Biochemist: The target is a bacterial MIP18 family-like domain-containing protein.

Target sequence: MFGKKKKERTPLKEANEELFLKVVRSLRMVFDPEIPVNVYDLGLIYKIEIDEDNKVYLQITLTTPNCPEAERIPGNIQRAVQETEGVEDVDIELVFDPPWSRESMSTAALLALGLI

Starting binder sequence: SNFGLYLPVMFLAALYAALEDGDEEFTEDLLDDAVDVLEEFAEIAEKVPDKEKGRKILSVFKKFVAELEEKGPKSITPEVVKKYIKAIVKILQQ

A model of the two together, with the target as the first chain:
């Protein structure tokens, strides 16, 4: 079933859902420089919104606000999402409230780190 | 550094998460993506300080790619991926 339905004429709502999934896939290829987990499964992405012009709005955080390597993460995210097929533009808001915690990690992240 | 040793488990974790989310398009090019990771990791494994772990992880990931090639992407379940993740994590923790 993979891929066959997406080549048919897609309603606007479904087209946004397909782009949302492509954005998530791109985020899963962006990795934290200190914790060997992608930024999505690490729980660094608080919000993903896509408007009718295919502009992507991201609200993101960092595991540690004062880490020097952390300054590269927003740029890496912006580049990966901007390069995603169908994305017209990317706007990133970096926030620290709520602060990131280990409870934000997905099951996949916990598995990769040997915590479960 | 030995950070490159994590490349296969980072790939498998992303795959595990996509399968749990029901993302059928993630698996559309799964074999090609897995082969790309295998080729990149083979080079990394020659350069990491802990070459023994590199070789062991490469061997495990080769088995994953072989299973994927033999059985096809639809046979790769979260439980299969979790098995390979745990095998690699055990090596990383040695």
């Amino acid at each position: 079933m993979f891929g066959k339905k997406k080549k048919e004429r897609t309603p606007l709502k479904e087209a946004n859902e397909e782009l949302f999934l492509k954005v998530v896939r791109s985020l899963r290829m962006v990795f934290d420089p200190e914790i060997p987990v992608n930024v999505y499964d690490l729980g660094l992405i608080y919000k993903i919104e896509i408007d009718e012009d295919n502009k992507v709005y991201l609200q993101i955080t960092l595991t540690t606000p004062n880490c020097p390597e952390a300054e590269r993460i927003p740029g890496n995210i912006q580049r990966a999402v901007q390069e995603t097929e169908g994305v017209e533009d990317v706007d990133i808001e970096l926030v620290f409230d709520p602060p990131w915690s280990r409870e934000s990690m997905s099951t996949a992240a916990l598995l990769a780190l040997g915590l479960i | 550094s030995n950070f490159g040793l994590y490349l296969p488990v980072m790939f498998l974790a992303a795959l595990y998460a996509a399968l749990e989310d029901g993302d059928e398009e993630f698996t559309e090019d799964l074999l090609d993506d897995a082969v790309d990771v295998l080729e990149e990791f083979a080079e990394i494994a020659e350069k990491v300080p802990d070459k023994e772990k590199g070789r062991k992880i490469l061997s495990v990931f080769k088995k994953f790619v072989a299973e994927l090639e033999e059985k096809g992407p639809k046979s790769i379940t979260p439980e299969v991926v979790k098995k390979y993740i745990k095998a690699i994590v055990k090596i990383l923790q040695q």

Structural biologist: Nothing here is measured; all structures and outcomes are predicted.

Biochemist: In the first trial, does predicted binding rise after A14K/E24M?

Structural biologist: No, it falls sharply, so the starting design remains the running best. Ala14, in binder helix 1, rests against the target's Arg28. Lysine there forms a salt bridge with target Asp41 and touches Ala108, but puts a positive charge beside Arg28. The binder shifts, and its Met10 trades target Phe31 and Pro36 for Asp41 and Ala108. Binder position 24 makes no lasting contact either way, so repulsion at 14 is a plausible cause, though the swaps are not separated.

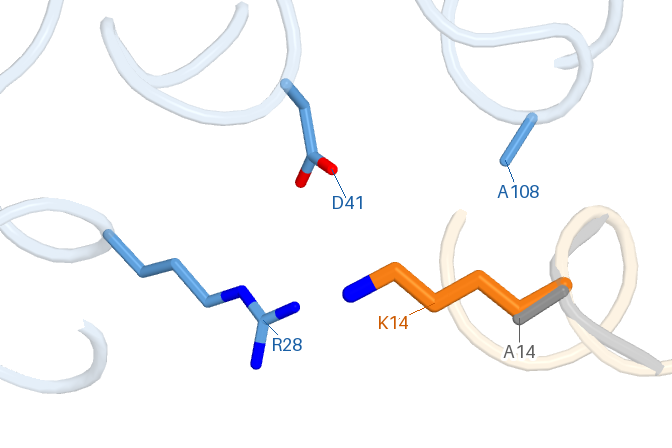
A14K near target Arg28, Asp41 and Ala108, with the old binder overlaid on the new pose, the old side chain gray, the new one orange and target residues blue. Only one of the repeated predictions is pictured each time, with dashes for its possible hydrogen bonds; only those that persist from model to model count as bonds in the text.

Biochemist: Is A17G predicted to enhance binding?

Structural biologist: Yes, greatly, and it joins the running best. Ala17, in binder helix 1, only grazes target Arg28, Asp41 and Ala108. With glycine, the backbone hydrogen-bonds to Arg28. Removing the methyl group probably gives the arginine room to reach the main chain.

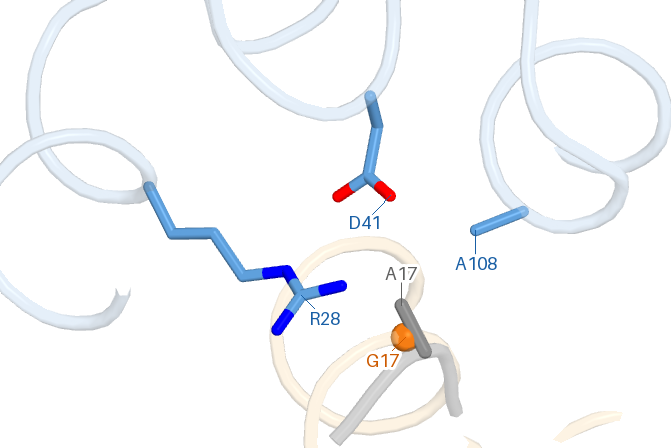
A17G with target Arg28, Asp41 and Ala108.

Biochemist: Would you class modelled binding after V89F as increased, decreased or unchanged?

Structural biologist: Decreased, by a wide margin, so valine stays. Val89, in binder helix 4, sits against target Ala112, whereas phenylalanine meets Leu113 and Gly114 instead. The ring seems too bulky to keep that close fit.

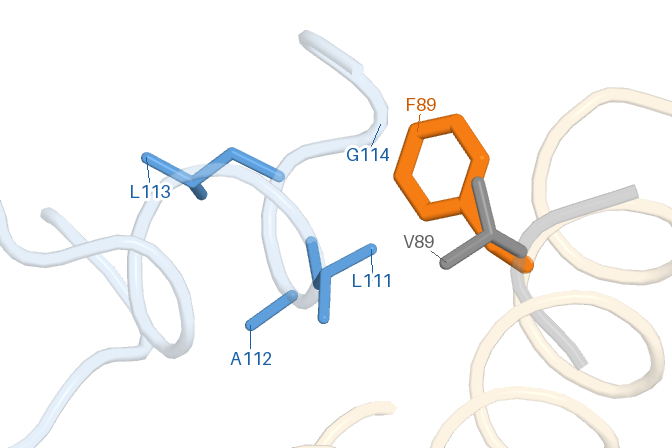
V89F with target Leu111, Ala112, Leu113 and Gly114.

Biochemist: Might F3Y/K86L be expected to bind more poorly?

Structural biologist: No; it is predicted to bind better, and both swaps are carried forward. Phe3, in binder helix 1, touches Glu34 and Pro36 in a target loop. Tyrosine lies against Pro33 and Pro36 and adds a hydrogen bond to the backbone of Asp32. In binder helix 4, position 86 only brushes target Leu111 and Ile116, as either lysine or leucine. The hydrogen bond is the more visible change, but neither swap can take the credit alone.

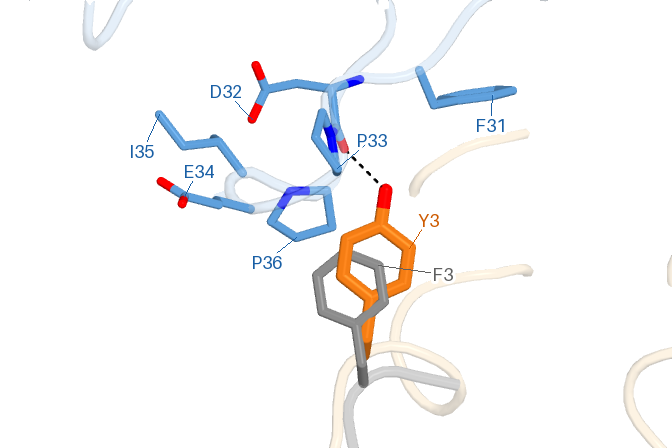
F3Y with target residues Phe31 through Pro36.

Biochemist: How does D23R alter the interaction?

Structural biologist: The predicted interaction is diminished, and the swap is dropped. Asp23, in a binder loop, forms a salt bridge with target Arg25. Arginine gives that up and leans on target Leu21, while the binder's Glu25 and Phe26 also lose their hold on Arg25. Reversing the charge probably unsettles the whole cluster.

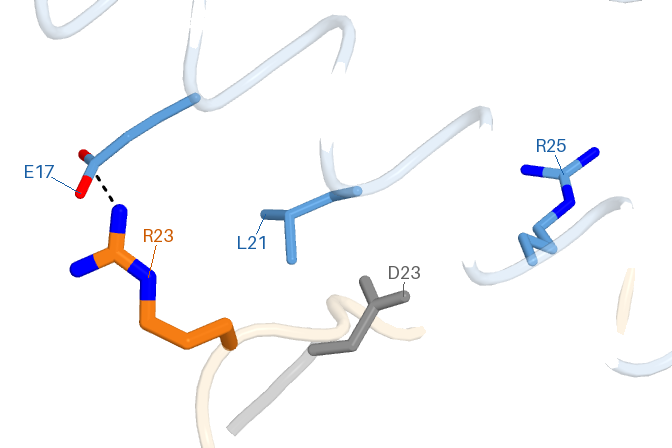
D23R with target Glu17, Leu21 and Arg25.

Biochemist: Does computed binding rise after M10V/G17N?

Structural biologist: No, it falls steeply, and neither swap is kept. In the running best, Met10 lies against target Phe31 and Pro36, and Gly17 bonds to target Arg28. The variant cannot be placed reliably, so its contacts are unknown. Valine may be too short to reach the loop, or asparagine may crowd Arg28.

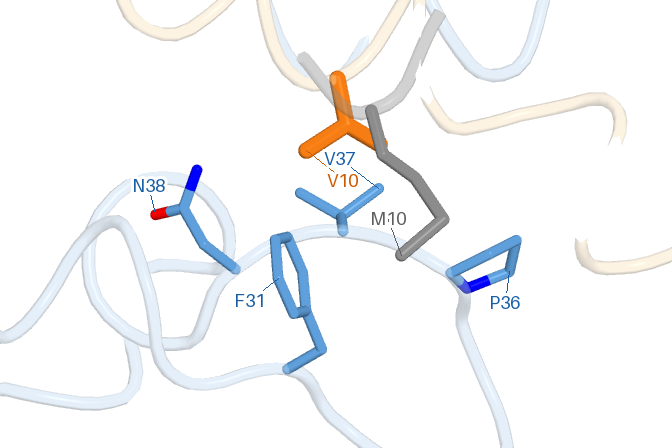
M10V with target Phe31, Pro36, Val37 and Asn38.

Biochemist: Does A14V/Y16F enhance binding?

Structural biologist: No, predicted binding is essentially unaltered, so the running best stands. Both helix 1 positions keep their partners: valine touches target Arg28 as alanine does, and phenylalanine covers target Thr107, Ala108 and Leu111 as tyrosine does. Binder Tyr3 also picks up target Glu34, without evident benefit.

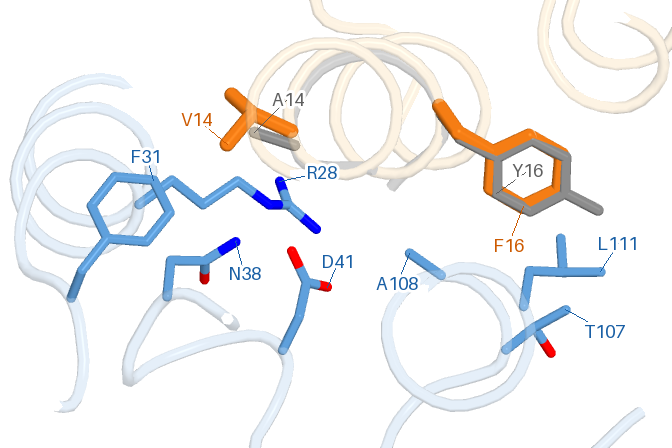
A14V/Y16F with target residues including Arg28, Thr107, Ala108 and Leu111.

Biochemist: How would you classify the effect of Y16F alone?

Structural biologist: Modelled binding is about unchanged, and tyrosine stays. Either ring meets target Thr107, Ala108 and Leu111, which suggests that the aromatic surface makes the contact and the hydroxyl adds little.

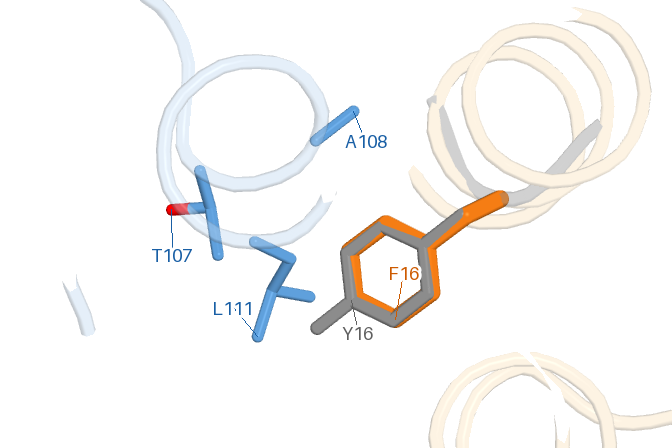
Y16F with target Thr107, Ala108 and Leu111.

Biochemist: Might A14D bind more poorly?

Structural biologist: Yes, much poorer binding is expected, so alanine stays. Binder Ala14 touches target Arg28, and aspartate might seem a natural partner, yet no dependable arrangement of the complex emerges. Target Asp41 is also nearby and could repel it, and burying a carboxylate is costly. With the lysine and valine trials, this suggests a site for small, uncharged residues.

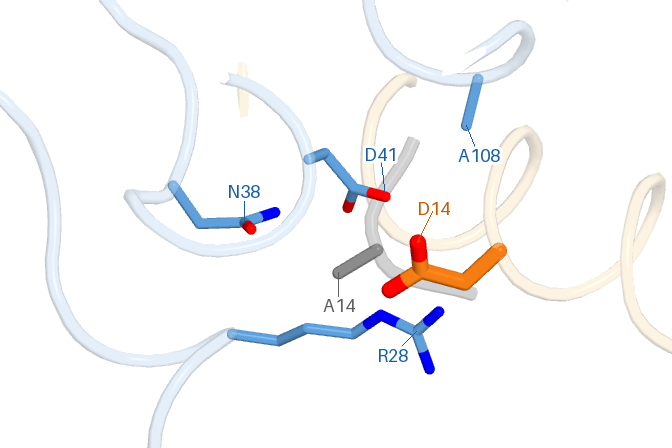
A14D with target Arg28, Asn38, Asp41 and Ala108.

Biochemist: What does E46K do to the interaction?

Structural biologist: It leaves the predicted interaction much as it is, and is not adopted. Position 46, in binder helix 2, has no persistent target contact with either charge, which probably explains the indifference.

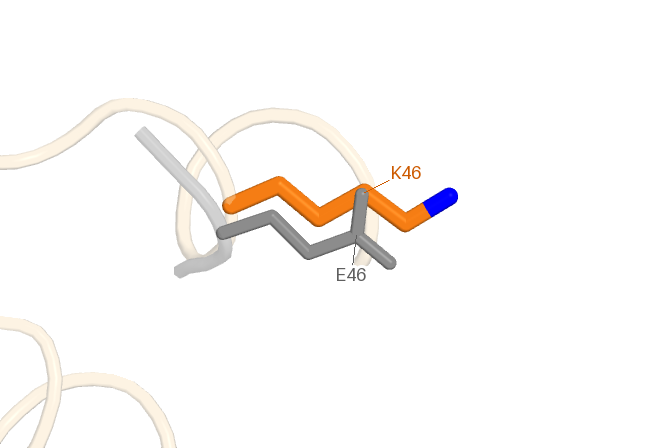
E46K, with no target residue close enough to draw.

Biochemist: Does predicted binding go up after S75A?

Structural biologist: No, it stays about flat, and serine remains. Neither residue engages the target from this binder loop, so removing the hydroxyl costs no interface contact.

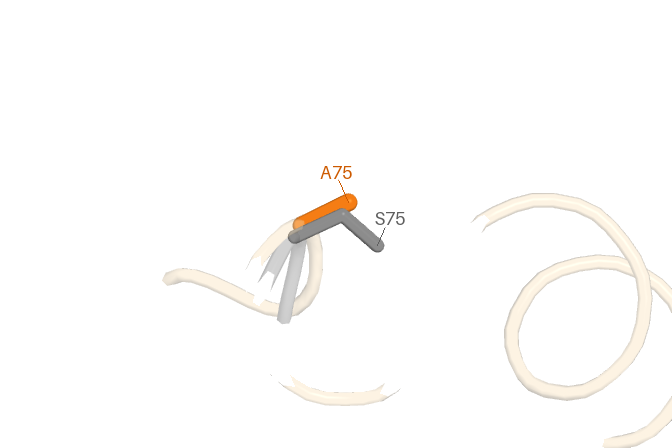
S75A, with no target residue near enough to show.

Biochemist: Is S59P expected to enhance binding?

Structural biologist: No, computed binding hardly moves, and the swap is left out. Position 59, in binder helix 3, has no stable target contact before or after. Proline can disrupt a helix, and binder Tyr3 does lose touch with target Pro33, but no clear penalty follows.

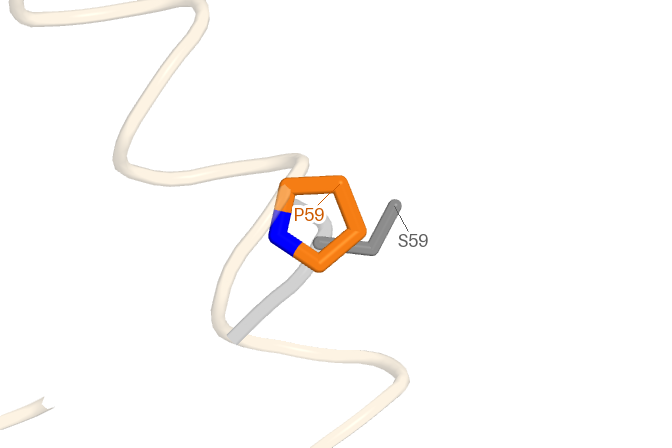
S59P, with no target residue within drawing range.

Biochemist: With Y16H/D21L, is binding increased, decreased or unchanged?

Structural biologist: Greatly decreased in the prediction, so both swaps are discarded. In binder helix 1, Tyr16 covers target Thr107, Ala108 and Leu111, and Asp21 forms a salt bridge with target Arg28. Histidine is smaller and more polar than tyrosine, and leucine cannot pair with a charge. Either could matter, but the variant's placement is too uncertain to show new contacts.

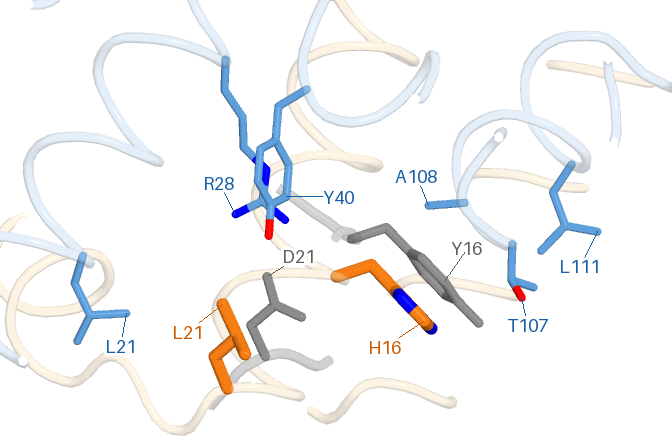
Y16H/D21L with target residues including Arg28, Thr107, Ala108 and Leu111.

Biochemist: Would you expect A14V/K82A to bind more poorly?

Structural biologist: No; predicted binding is similar, and the running best holds. Binder Val14 again keeps the contact with target Arg28. In helix 4, shortening Lys82 leaves only a glancing touch on target Leu111, while binder Leu86 settles against that residue and may compensate. Binder Glu25 also comes to rest against target Arg25.

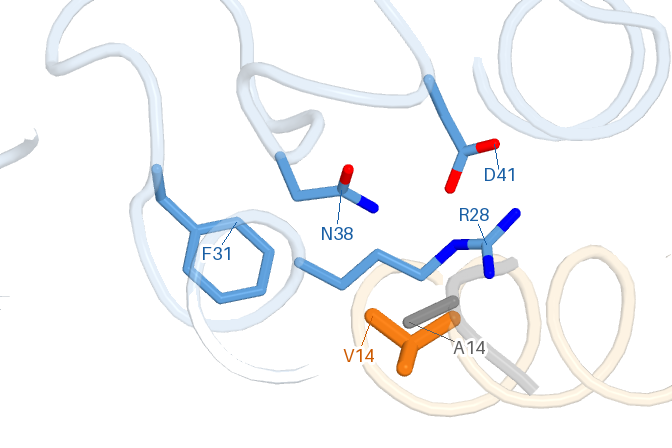
A14V with target Arg28, Phe31, Asn38 and Asp41.

Biochemist: How does P49E change the interaction?

Structural biologist: The modelled interaction is practically unaltered, so proline stays. This binder loop position has no regular target partner with either residue. Elsewhere, binder Tyr3 gains contact with target Glu34 and binder Asp23 nestles against target Arg25, to no apparent advantage.

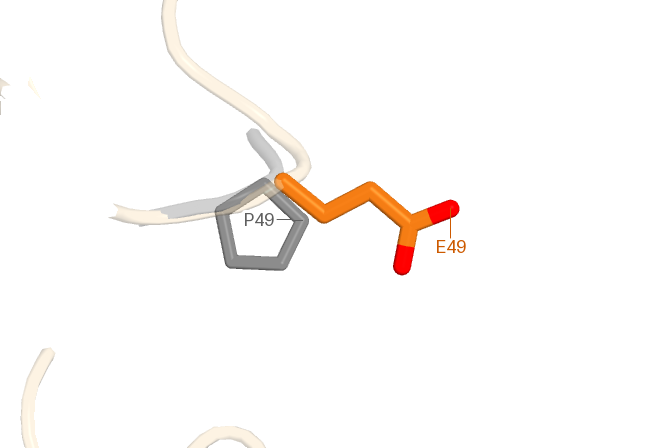
P49E, with no target residue close enough to appear.

Biochemist: Does binding rise after Y3F/A14V?

Structural biologist: No, it is predicted to stay roughly level, and neither swap is kept. Binder Phe3 loses the hydrogen bond to target Asp32 and exchanges Pro33 for Glu34, while retaining Pro36. Binder Val14 still meets target Arg28, and binder Glu25 replaces Phe26 in lying against target Arg25. Since valine appears neutral in other trials, the Tyr3 hydrogen bond looks dispensable, and the contacts leave the gain from F3Y/K86L unexplained.

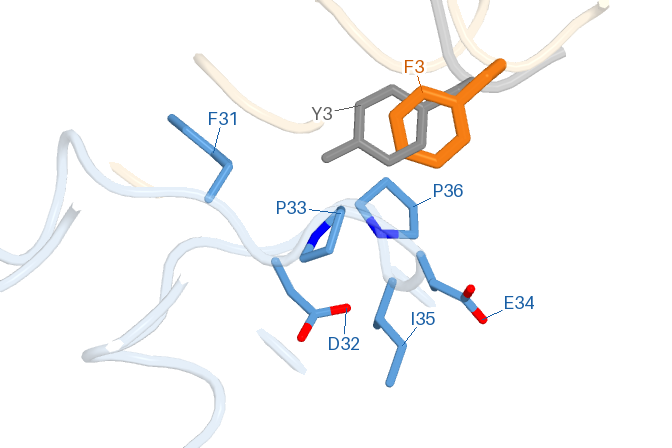
Y3F with target residues Phe31 through Pro36.

Biochemist: Which design is best overall?

Structural biologist: The one carrying F3Y/A17G/K86L. It is predicted to bind far better than the start, with a confidently modelled interface.

Final binder sequence: SNYGLYLPVMFLAALYGALEDGDEEFTEDLLDDAVDVLEEFAEIAEKVPDKEKGRKILSVFKKFVAELEEKGPKSITPEVVKKYILAIVKILQQ

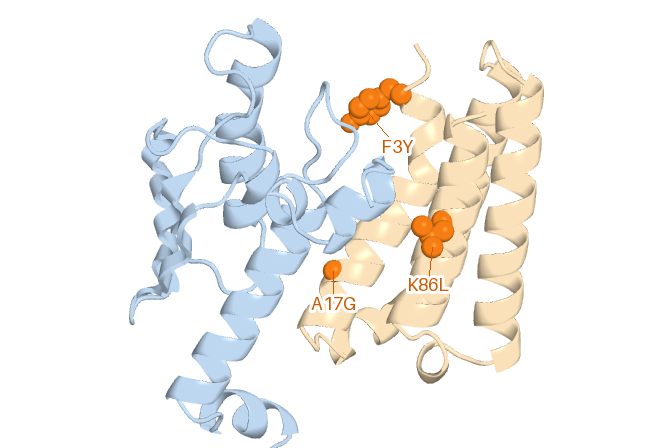
The whole final complex, with the target pale blue, the binder pale orange and the side chains that differ from the start as orange spheres.

Biochemist: What does this target want from a binder?

Structural biologist: Around target Arg28, the predictions favor room and a well-placed charge. Glycine at binder position 17 gives the clearest gain, alongside a small, uncharged residue at 14 and a salt bridge from Asp21. Target Arg25 suits the binder's acidic Asp23 and Glu25, with Phe26 beside them.

The other patches favor mostly nonpolar side chains. The target loop around Pro36 takes an aromatic ring at binder position 3, together with Tyr6 and Met10. The target helix from Thr107 to Ala112 takes tyrosine or phenylalanine at binder position 16 and a compact valine at 89, supported by Val9, Ala13 and Ile85.

The predictions argue against aspartate at binder position 14, arginine at 23 and a bulky ring at 89. Lysine at 14, M10V/G17N and Y16H/D21L also look unfavorable, though that evidence comes only from paired swaps. Single swaps away from the interface make little predicted difference.